User: How does this starting antibody Fv sit on its target, a Roadblock/LAMTOR2 domain-containing protein from Actinomycetota?

Starting design: VH: QVQLVQSGAEVKKPGASVKVSCKASGYTFTDYPMNWMRQAPGQGLEWMGWILPKKYLMTYADKFQGRVTFTLDTSISTAYMELSRLRSDDTAVYYCARGIGERLNVSEYWGQGTLVTVSS VL: DVVMTQSPLSLPVTLGQPASISCRSSQSLLNKKGKTKLHWYLQKPGQSPQLLIYLASNRASGVPDRFSGSGSGTDFTLKISRVEAEDVGVYYCMQSVEYPDTFGQGTKLEIK

Target: MEPKAALDELTELSSQIEAAAILDDEAGVAASTFADSTRAERFADVVRKLLHAAEEVAGRAPARLRAATSGGSVFVVREGGRTIAATTGRSPTVGLVLYDLRTCLRSLEGDVVEEARAAG

In silico complex, binder last:
């Protein structure tokens, strides 16, 4: 599935995700829900700074990262050389948000893995 | 002197939640990462995740995703770990431990531990 | 997950004699920056774990120099040059190269 189409599906399926972007390791923003590229790139910069901070803490960036703020949370999920990040409100259902983000990333690989979607 | 003082032992029924506190003193709370570990009776140690208070940035071990939440109250230099939907195999001593530094997250100072017993 | 395997699991030692504990990992613990992310802890009876050695060979503050760590790649050793009564407890190796951080199963050191 193309990155933009994957984000469109994600935002239709998840009511808790306010904004999202898919990042490539080298190229920056592959797709986003932001209205313009300036906002998308500012969000990508925040995401890169969070991943860098996590890497400095433990020597490697984790596959799943959350930063809580007074206005909500930023979630980052990494898999298969790609990164997806999203914003939520203050009280997200953390497990569901992380699952939805991972599922979105996996849809970019062409064939969809059935394992986590057994019911769907 | 660096000191981590944890809340007292708890007895819980399956399905309940527990929230363990870890009060820090003797250092600048926000400058150091905090790890959480647990140790089942007669077993080894298990890492649960870390939080960096300065950025409210955290990651959890995949095993605990959806059940564990780390929070902070920086006004009283206290970290919290909440584990929900408790099962009997969650019976363990739970530890907080401070890393050596923001960029060297090796658990150097440990709290005294909090025994959580989950029984019918 | 990185599997950490310790041997022996039980180590009876005579006071004043040397002791050696082995830890083997299922993959290299050398990170991209050339640091070996292997650490050793001691948990004395009834106490919380305490850090002994970090990054394979650095003694933590206050740890006597009779404790030393060595090894690289996947094979690591903690040595105690002369065991004292206060060294009784369970020794754990731990890796922090890959998430989740994982511990060995422990080596219980006892005085014969």
């Amino acid at each position: 599935m193309e990155p933009k189409a994957a984000l469109d599906e994600l935002t239709e399926l998840s009511s808790q995700i306010e904004a999202a972007a898919i990042l490539d390791d080298e190229a920056g923003v592959a797709a986003s829900t932001f209205a313009d590229s300036t906002r998308a790139e500012r969000f990508a910069d925040v995401v890169r700074k969070l991943l860098h901070a996590a890497e400095e803490v433990a020597g490697r960036a984790p596959a799943r990262l959350r930063a809580a703020t007074s206005g909500g949370s930023v979630f980052v999920v990494r898999e298969g050389g790609r990164t997806i990040a999203a914003t939520t409100g203050r009280s997200p259902t953390v497990g569901l948000v992380l699952y939805d983000l991972r599922t979105c990333l996996r849809s970019l690989e062409g064939d969809v893995v059935e394992e986590a979607r057994a019911a769907g | 002197q660096v000191q981590l003082v944890q809340s007292g032992a708890e007895v819980k029924k399956p399905g309940a939640s527990v929230k363990v506190s870890c009060k820090a003193s003797g250092y600048t709370f926000t400058d150091y990462p905090m790890n959480w570990m647990r140790q089942a009776p007669g077993q080894g140690l298990e890492w649960m995740g870390w939080i960096l208070p300065k950025k409210y940035l955290m990651t959890y071990a995949d095993k605990f995703q959806g059940r564990v939440t780390f929070t902070l109250d920086t006004s009283i230099s206290t970290a919290y770990m909440e584990l929900s939907r408790l099962r009997s195999d969650d019976t363990a001593v739970y530890y907080c431990a401070r890393g050596i530094g923001e960029r060297l997250n090796v658990s150097e100072y440990w709290g005294q531990g909090t025994l959580v017993t989950v029984s019918s | 997950d990185v599997v950490m395997t310790q041997s022996p699991l039980s180590l009876p030692v005579t006071l004043g004699q040397p002791a050696s504990i082995s830890c083997r990992s299922s993959q290299s613990l050398l990170n991209k920056k050339g640091k070996t992310k292997l650490h050793w802890y001691l948990q004395k009876p009834g106490q919380s774990p305490q850090l002994l050695i970090y990054l394979a060979s650095n003694r933590a503050s206050g740890v006597p120099d009779r404790f030393s760590g060595s090894g690289s790649g996947t094979d690591f050793t903690l040595k105690i040059s002369r065991v004292e009564a206060e060294d009784v407890g369970v020794y754990y190796c731990m890796q922090s190269v890959e998430y989740p951080d994982t511990f060995g199963q422990g080596t219980k050191l006892e005085i014969k």

Model: Heavy CDR-H2 runs along the target strand R64 to A68, hydrogen bonding to its backbone. Heavy P33, W50 and L52 gather around target V57 on the neighbouring helix, which CDR-H3 also reaches, and light Y99 rests on the target loop at R60 and P62. Numbering is sequential along each chain. All structures and outcomes here are computed estimates, and none has been measured.

User: What does heavy K55L+Y56R do?

Model: Heavy K55 lies against target A53, while heavy Y56 touches target A68 and pairs with its backbone. Predicted affinity rises sharply, and this variant becomes the parent for further changes. Heavy R56 keeps the tyrosine's contacts, and heavy L55 only grazes target A53, A67 and A68. Leucine may suit these alanines better than a charged lysine, but neither change can be credited alone.

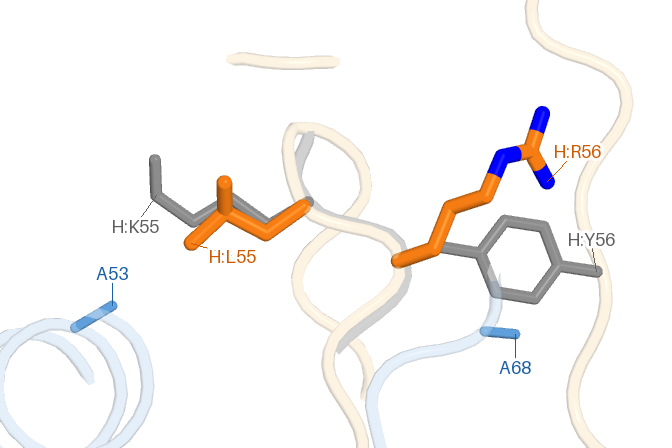
Heavy K55L+Y56R near target A53 and A68, with old side chains gray, new ones orange and target residues blue. Only one of the repeated predictions is pictured each time, with dashes for its possible hydrogen bonds; the text goes by what most predictions agree on, which may be fewer bonds.

User: What about heavy R56V+L57Y?

Model: Heavy R56 pairs with target A68, and heavy L57 nestles among target L50, A53, A54, L65 and A67. The modelled interface deteriorates badly, and no reliable pose emerges. Tyrosine may be too bulky for this hydrophobic patch between helix and strand, though its effect is not isolated.

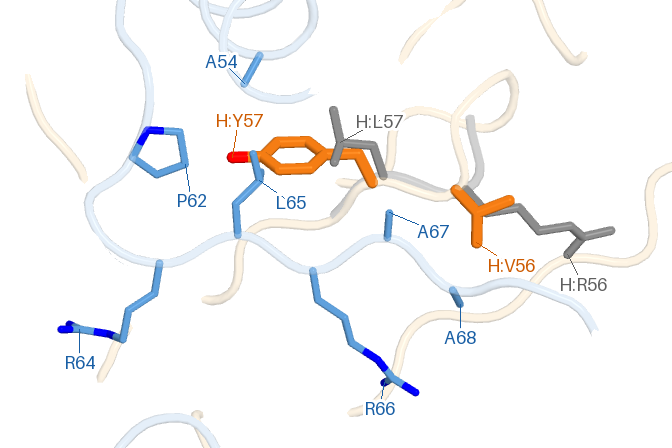
Heavy R56V+L57Y laid onto the parent's pose, near target A54, L65, A67 and A68.

User: And heavy L55V+L57F?

Model: Heavy L55 skims the edge of the patch that heavy L57 occupies. The pair is predicted to be very harmful, and the binder cannot be placed with confidence. An oversized aromatic ring is again a plausible cause, but the valine could contribute.

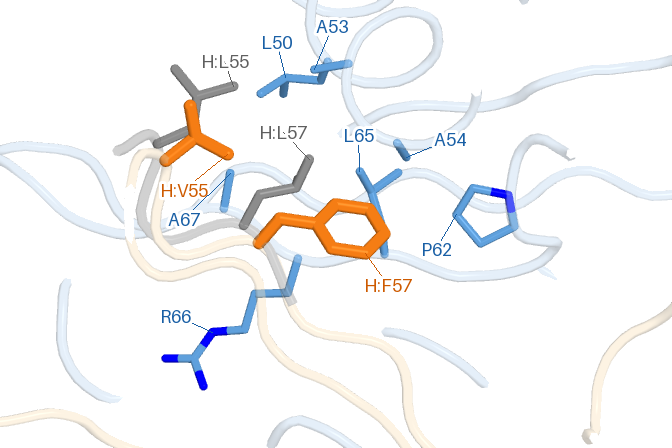
Heavy L55V+L57F near target L50, A53, A54, L65 and A67.

User: How does heavy R56I+L57E fare?

Model: Heavy R56 touches target A68, and heavy L57 the hydrophobic patch. Predicted affinity falls steeply, leaving no dependable pose to inspect. Burying a negative charge among leucines and alanines is probably costly, although the isoleucine's share is unknown.

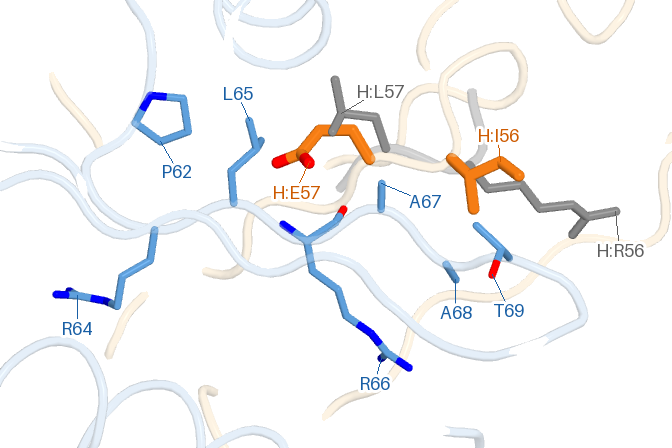
Heavy R56I+L57E laid onto the parent's pose, along target R64 to T69.

User: What happens with heavy T59S?

Model: Heavy T59 touches target P62 and hydrogen bonds to the backbone of target R64. The change is predicted to be harmful. Serine keeps the bond but loses the proline contact, and light Y99 loses a bond to the backbone of target R60. Threonine's methyl group likely supplies useful packing.

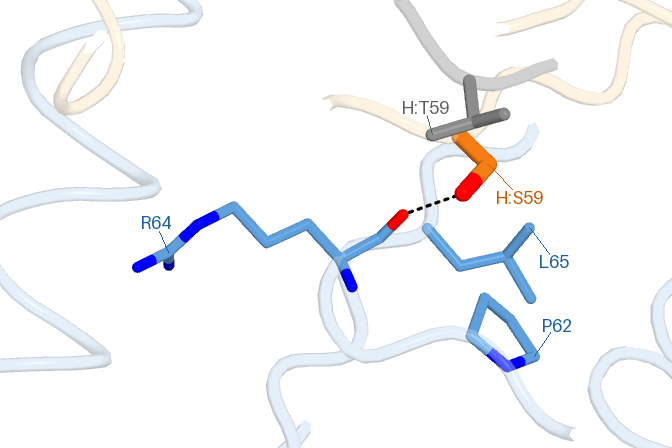
Heavy T59S beside target P62, R64 and L65.

User: And heavy M58V?

Model: Heavy M58 lies against target R66 and pairs with its backbone. The modelled interface deteriorates markedly. Valine retains those contacts, light V97 gains a bond to target R60, and heavy L57 slips off target A53. This hardly explains so large a drop; perhaps a short, branched side chain covers the arginine less well.

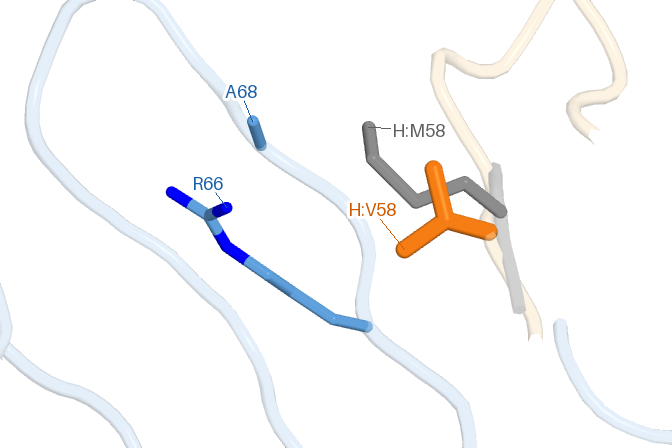
Heavy M58V beside target R66 and A68.

User: What of heavy L57I + light S96M?

Model: Heavy L57 fills the hydrophobic patch, while light S96 just brushes target A58. Predicted affinity falls a long way. Heavy I57 misses target L50, and although the backbone of light M96 bonds to target R60, heavy N105 and light Y99 lose their hydrogen bonds to target V57 and R60, respectively. Either isoleucine's shape or methionine's bulk could be responsible.

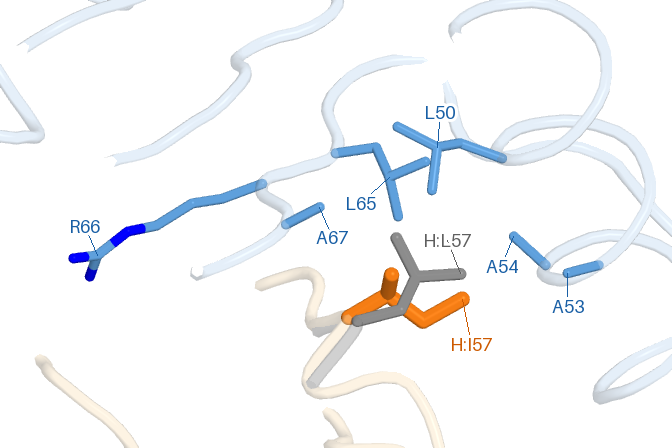
Heavy L57I among target L50, A53, A54, L65 and A67.

User: How about heavy L52I+E102L?

Model: Heavy L52 rests on target V57, and heavy E102 lightly touches target E56 and V57. Together the changes are predicted to be strongly harmful. The new residues keep those contacts, but heavy P33, L57 and R103 lose their packing against target V57, A53 and E56, respectively. This suggests a disturbed fit along the helix, from either change or both.

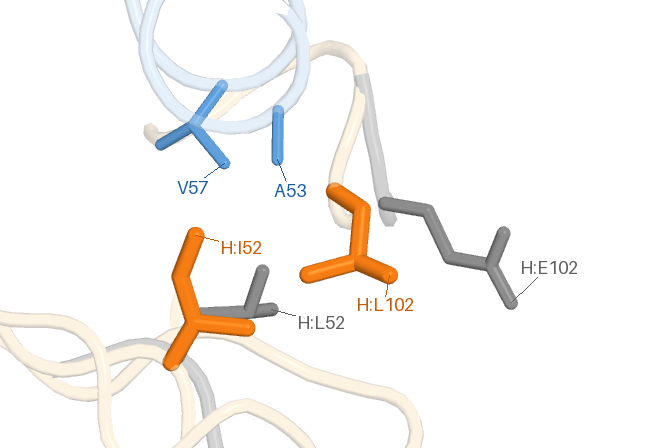
Heavy L52I+E102L near target A53 and V57.

User: What does light K37Q do?

Model: Light K37 hydrogen bonds to the backbone of target A58. Predicted affinity falls. Glutamine finds no lasting contact and heavy R103 stops packing against target E56, although the heavy chain gains contacts with target V94 and R66. Lysine's reach and charge may suit the exposed carbonyl at the helix end.

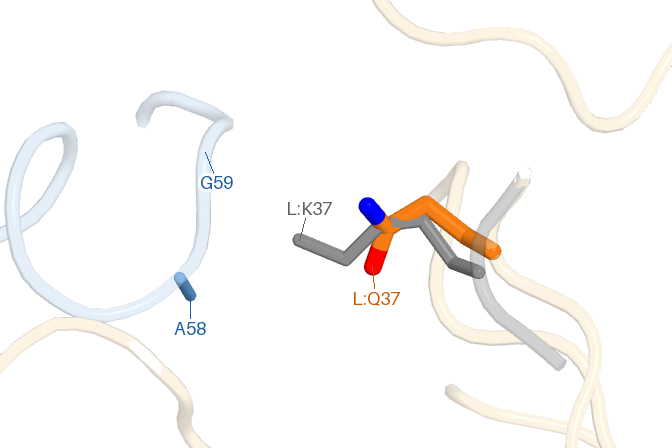
Light K37Q beside target A58 and G59.

User: And heavy R103G?

Model: Heavy R103 leans on target E56 and forms a salt bridge with it. The modelled interface improves, making this variant the parent. Glycine bonds backbone to backbone with target E56, and heavy N105 gains packing against target A58, while heavy L57 leaves target A53. Glycine's flexibility probably lets CDR-H3 settle against the helix, outweighing the lost salt bridge.

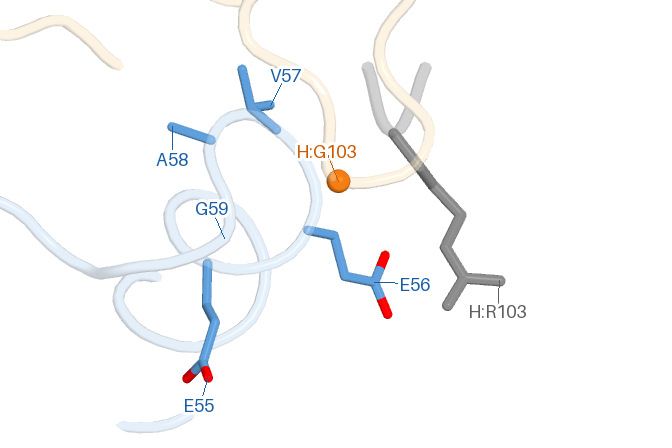
Heavy R103G along target E55 to G59.

User: What happens with heavy W50M?

Model: In the parent, heavy W50 spans target A54, V57, P62 and L65. The change is predicted to be harmful. Methionine reaches only target A58. Heavy L52 and L55 gain helix contacts, but heavy L57 and M58 lose packing against the strand. The broad tryptophan ring seems to bridge helix, loop and strand as a slender side chain cannot.

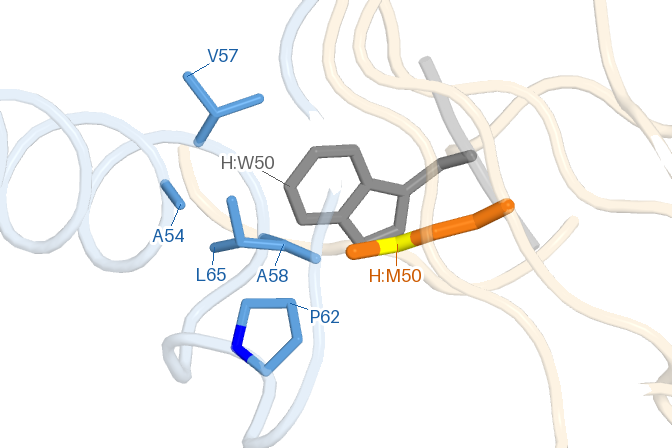
Heavy W50M among target A54, V57, A58, P62 and L65.

User: How does heavy R56V + light Y99D fare?

Model: Heavy R56 pairs with target A68; light Y99 covers target R60 and P62 and bonds to the former's backbone. The modelled interface deteriorates severely. Valine preserves the arginine's contacts, whereas aspartate touches target R60 and A63, moves its bond to the latter and abandons target P62. Among other shifts, heavy T59 also loses that proline, and heavy L57 loses target L50. The missing aromatic ring is the likelier cause, though it is not tested alone.

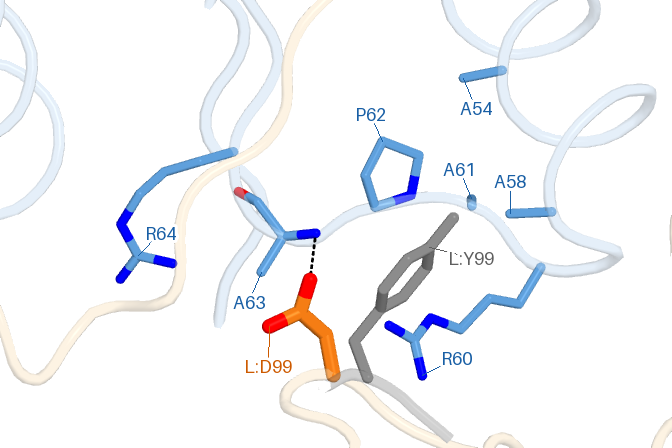
Light Y99D near target R60, P62 and A63.

User: What about heavy L57E + light E98Q?

Model: Heavy L57 now contacts target L50, L65 and A67, and the backbone of light E98 bonds to target R60. Predicted affinity falls drastically, and the pose becomes uncertain. Charge in the hydrophobic patch is again suspect, though removing an acid near target R60 may also matter.

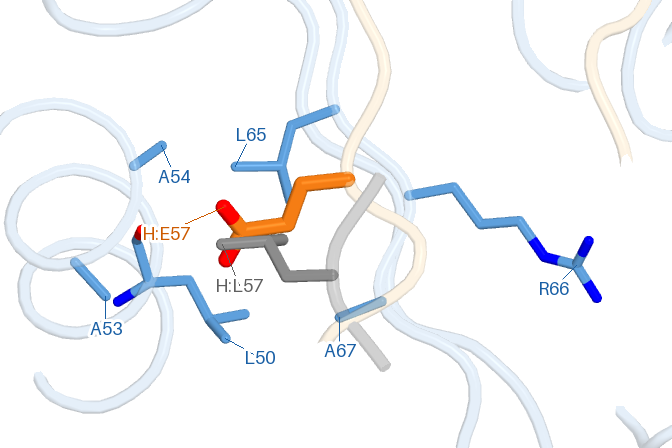
Heavy L57E among target L50, A53, A54, L65 and A67.

User: And heavy M58Q?

Model: Heavy M58 lies along target R66, with their backbones paired. The modelled interface deteriorates. Glutamine makes the same contacts, so they do not explain the result. Taken with the valine variant, it suggests a preference for a side chain both long and nonpolar.

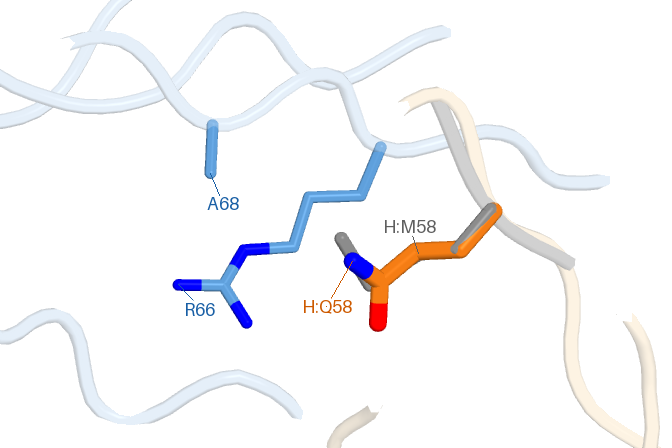
Heavy M58Q beside target R66 and A68.

User: What does heavy R56G do?

Model: Heavy R56 touches target A68 and pairs with its backbone. The change is predicted to be harmless but no real gain, so the parent stays. Glycine keeps the backbone bond without the packing, and heavy L57 regains target A53. The backbone appears to do most of the work at this position.

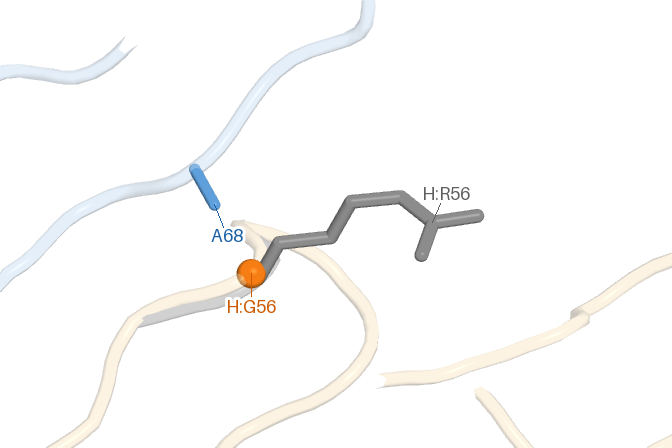
Heavy R56G beside target A68.

User: Which design comes out best overall?

Model: The one carrying heavy K55L+Y56R+R103G, whose interface is confidently modelled and whose predicted affinity is far above the starting design's.

Final design: VH: QVQLVQSGAEVKKPGASVKVSCKASGYTFTDYPMNWMRQAPGQGLEWMGWILPKLRLMTYADKFQGRVTFTLDTSISTAYMELSRLRSDDTAVYYCARGIGEGLNVSEYWGQGTLVTVSS VL: DVVMTQSPLSLPVTLGQPASISCRSSQSLLNKKGKTKLHWYLQKPGQSPQLLIYLASNRASGVPDRFSGSGSGTDFTLKISRVEAEDVGVYYCMQSVEYPDTFGQGTKLEIK

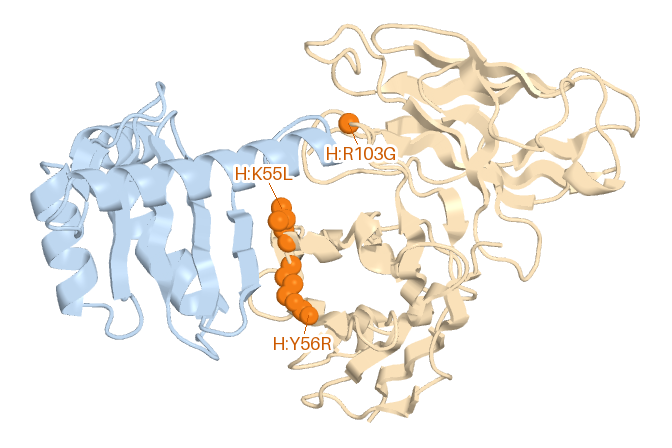
The whole final complex, with the target pale blue, the binder pale orange and side chains that differ from the start as orange spheres.

User: So what does this target want from a binder?

Model: The predictions favor a CDR-H2 whose backbone pairs with the target strand at heavy 56 and 58, supported by closely fitted nonpolar side chains. They favor tryptophan at heavy 50 across helix and strand, methionine at heavy 58 along target R66, and threonine at heavy 59 against target P62. Leucines at heavy 52 and 57 and tyrosine at light 99 also look preferred, though that evidence comes from paired changes.

Around this core, they favor lysine at light 37 and glycine at heavy 103 for reaching the backbone at the helix end. Heavy D62 and light D101 form modelled salt bridges with target R64 and R60, respectively, but neither is varied. The side chain at heavy 56 appears dispensable.

The predictions argue against aromatic, charged or beta-branched residues at heavy 57, valine or glutamine at heavy 58, and giving up the rings at heavy 50 and light 99.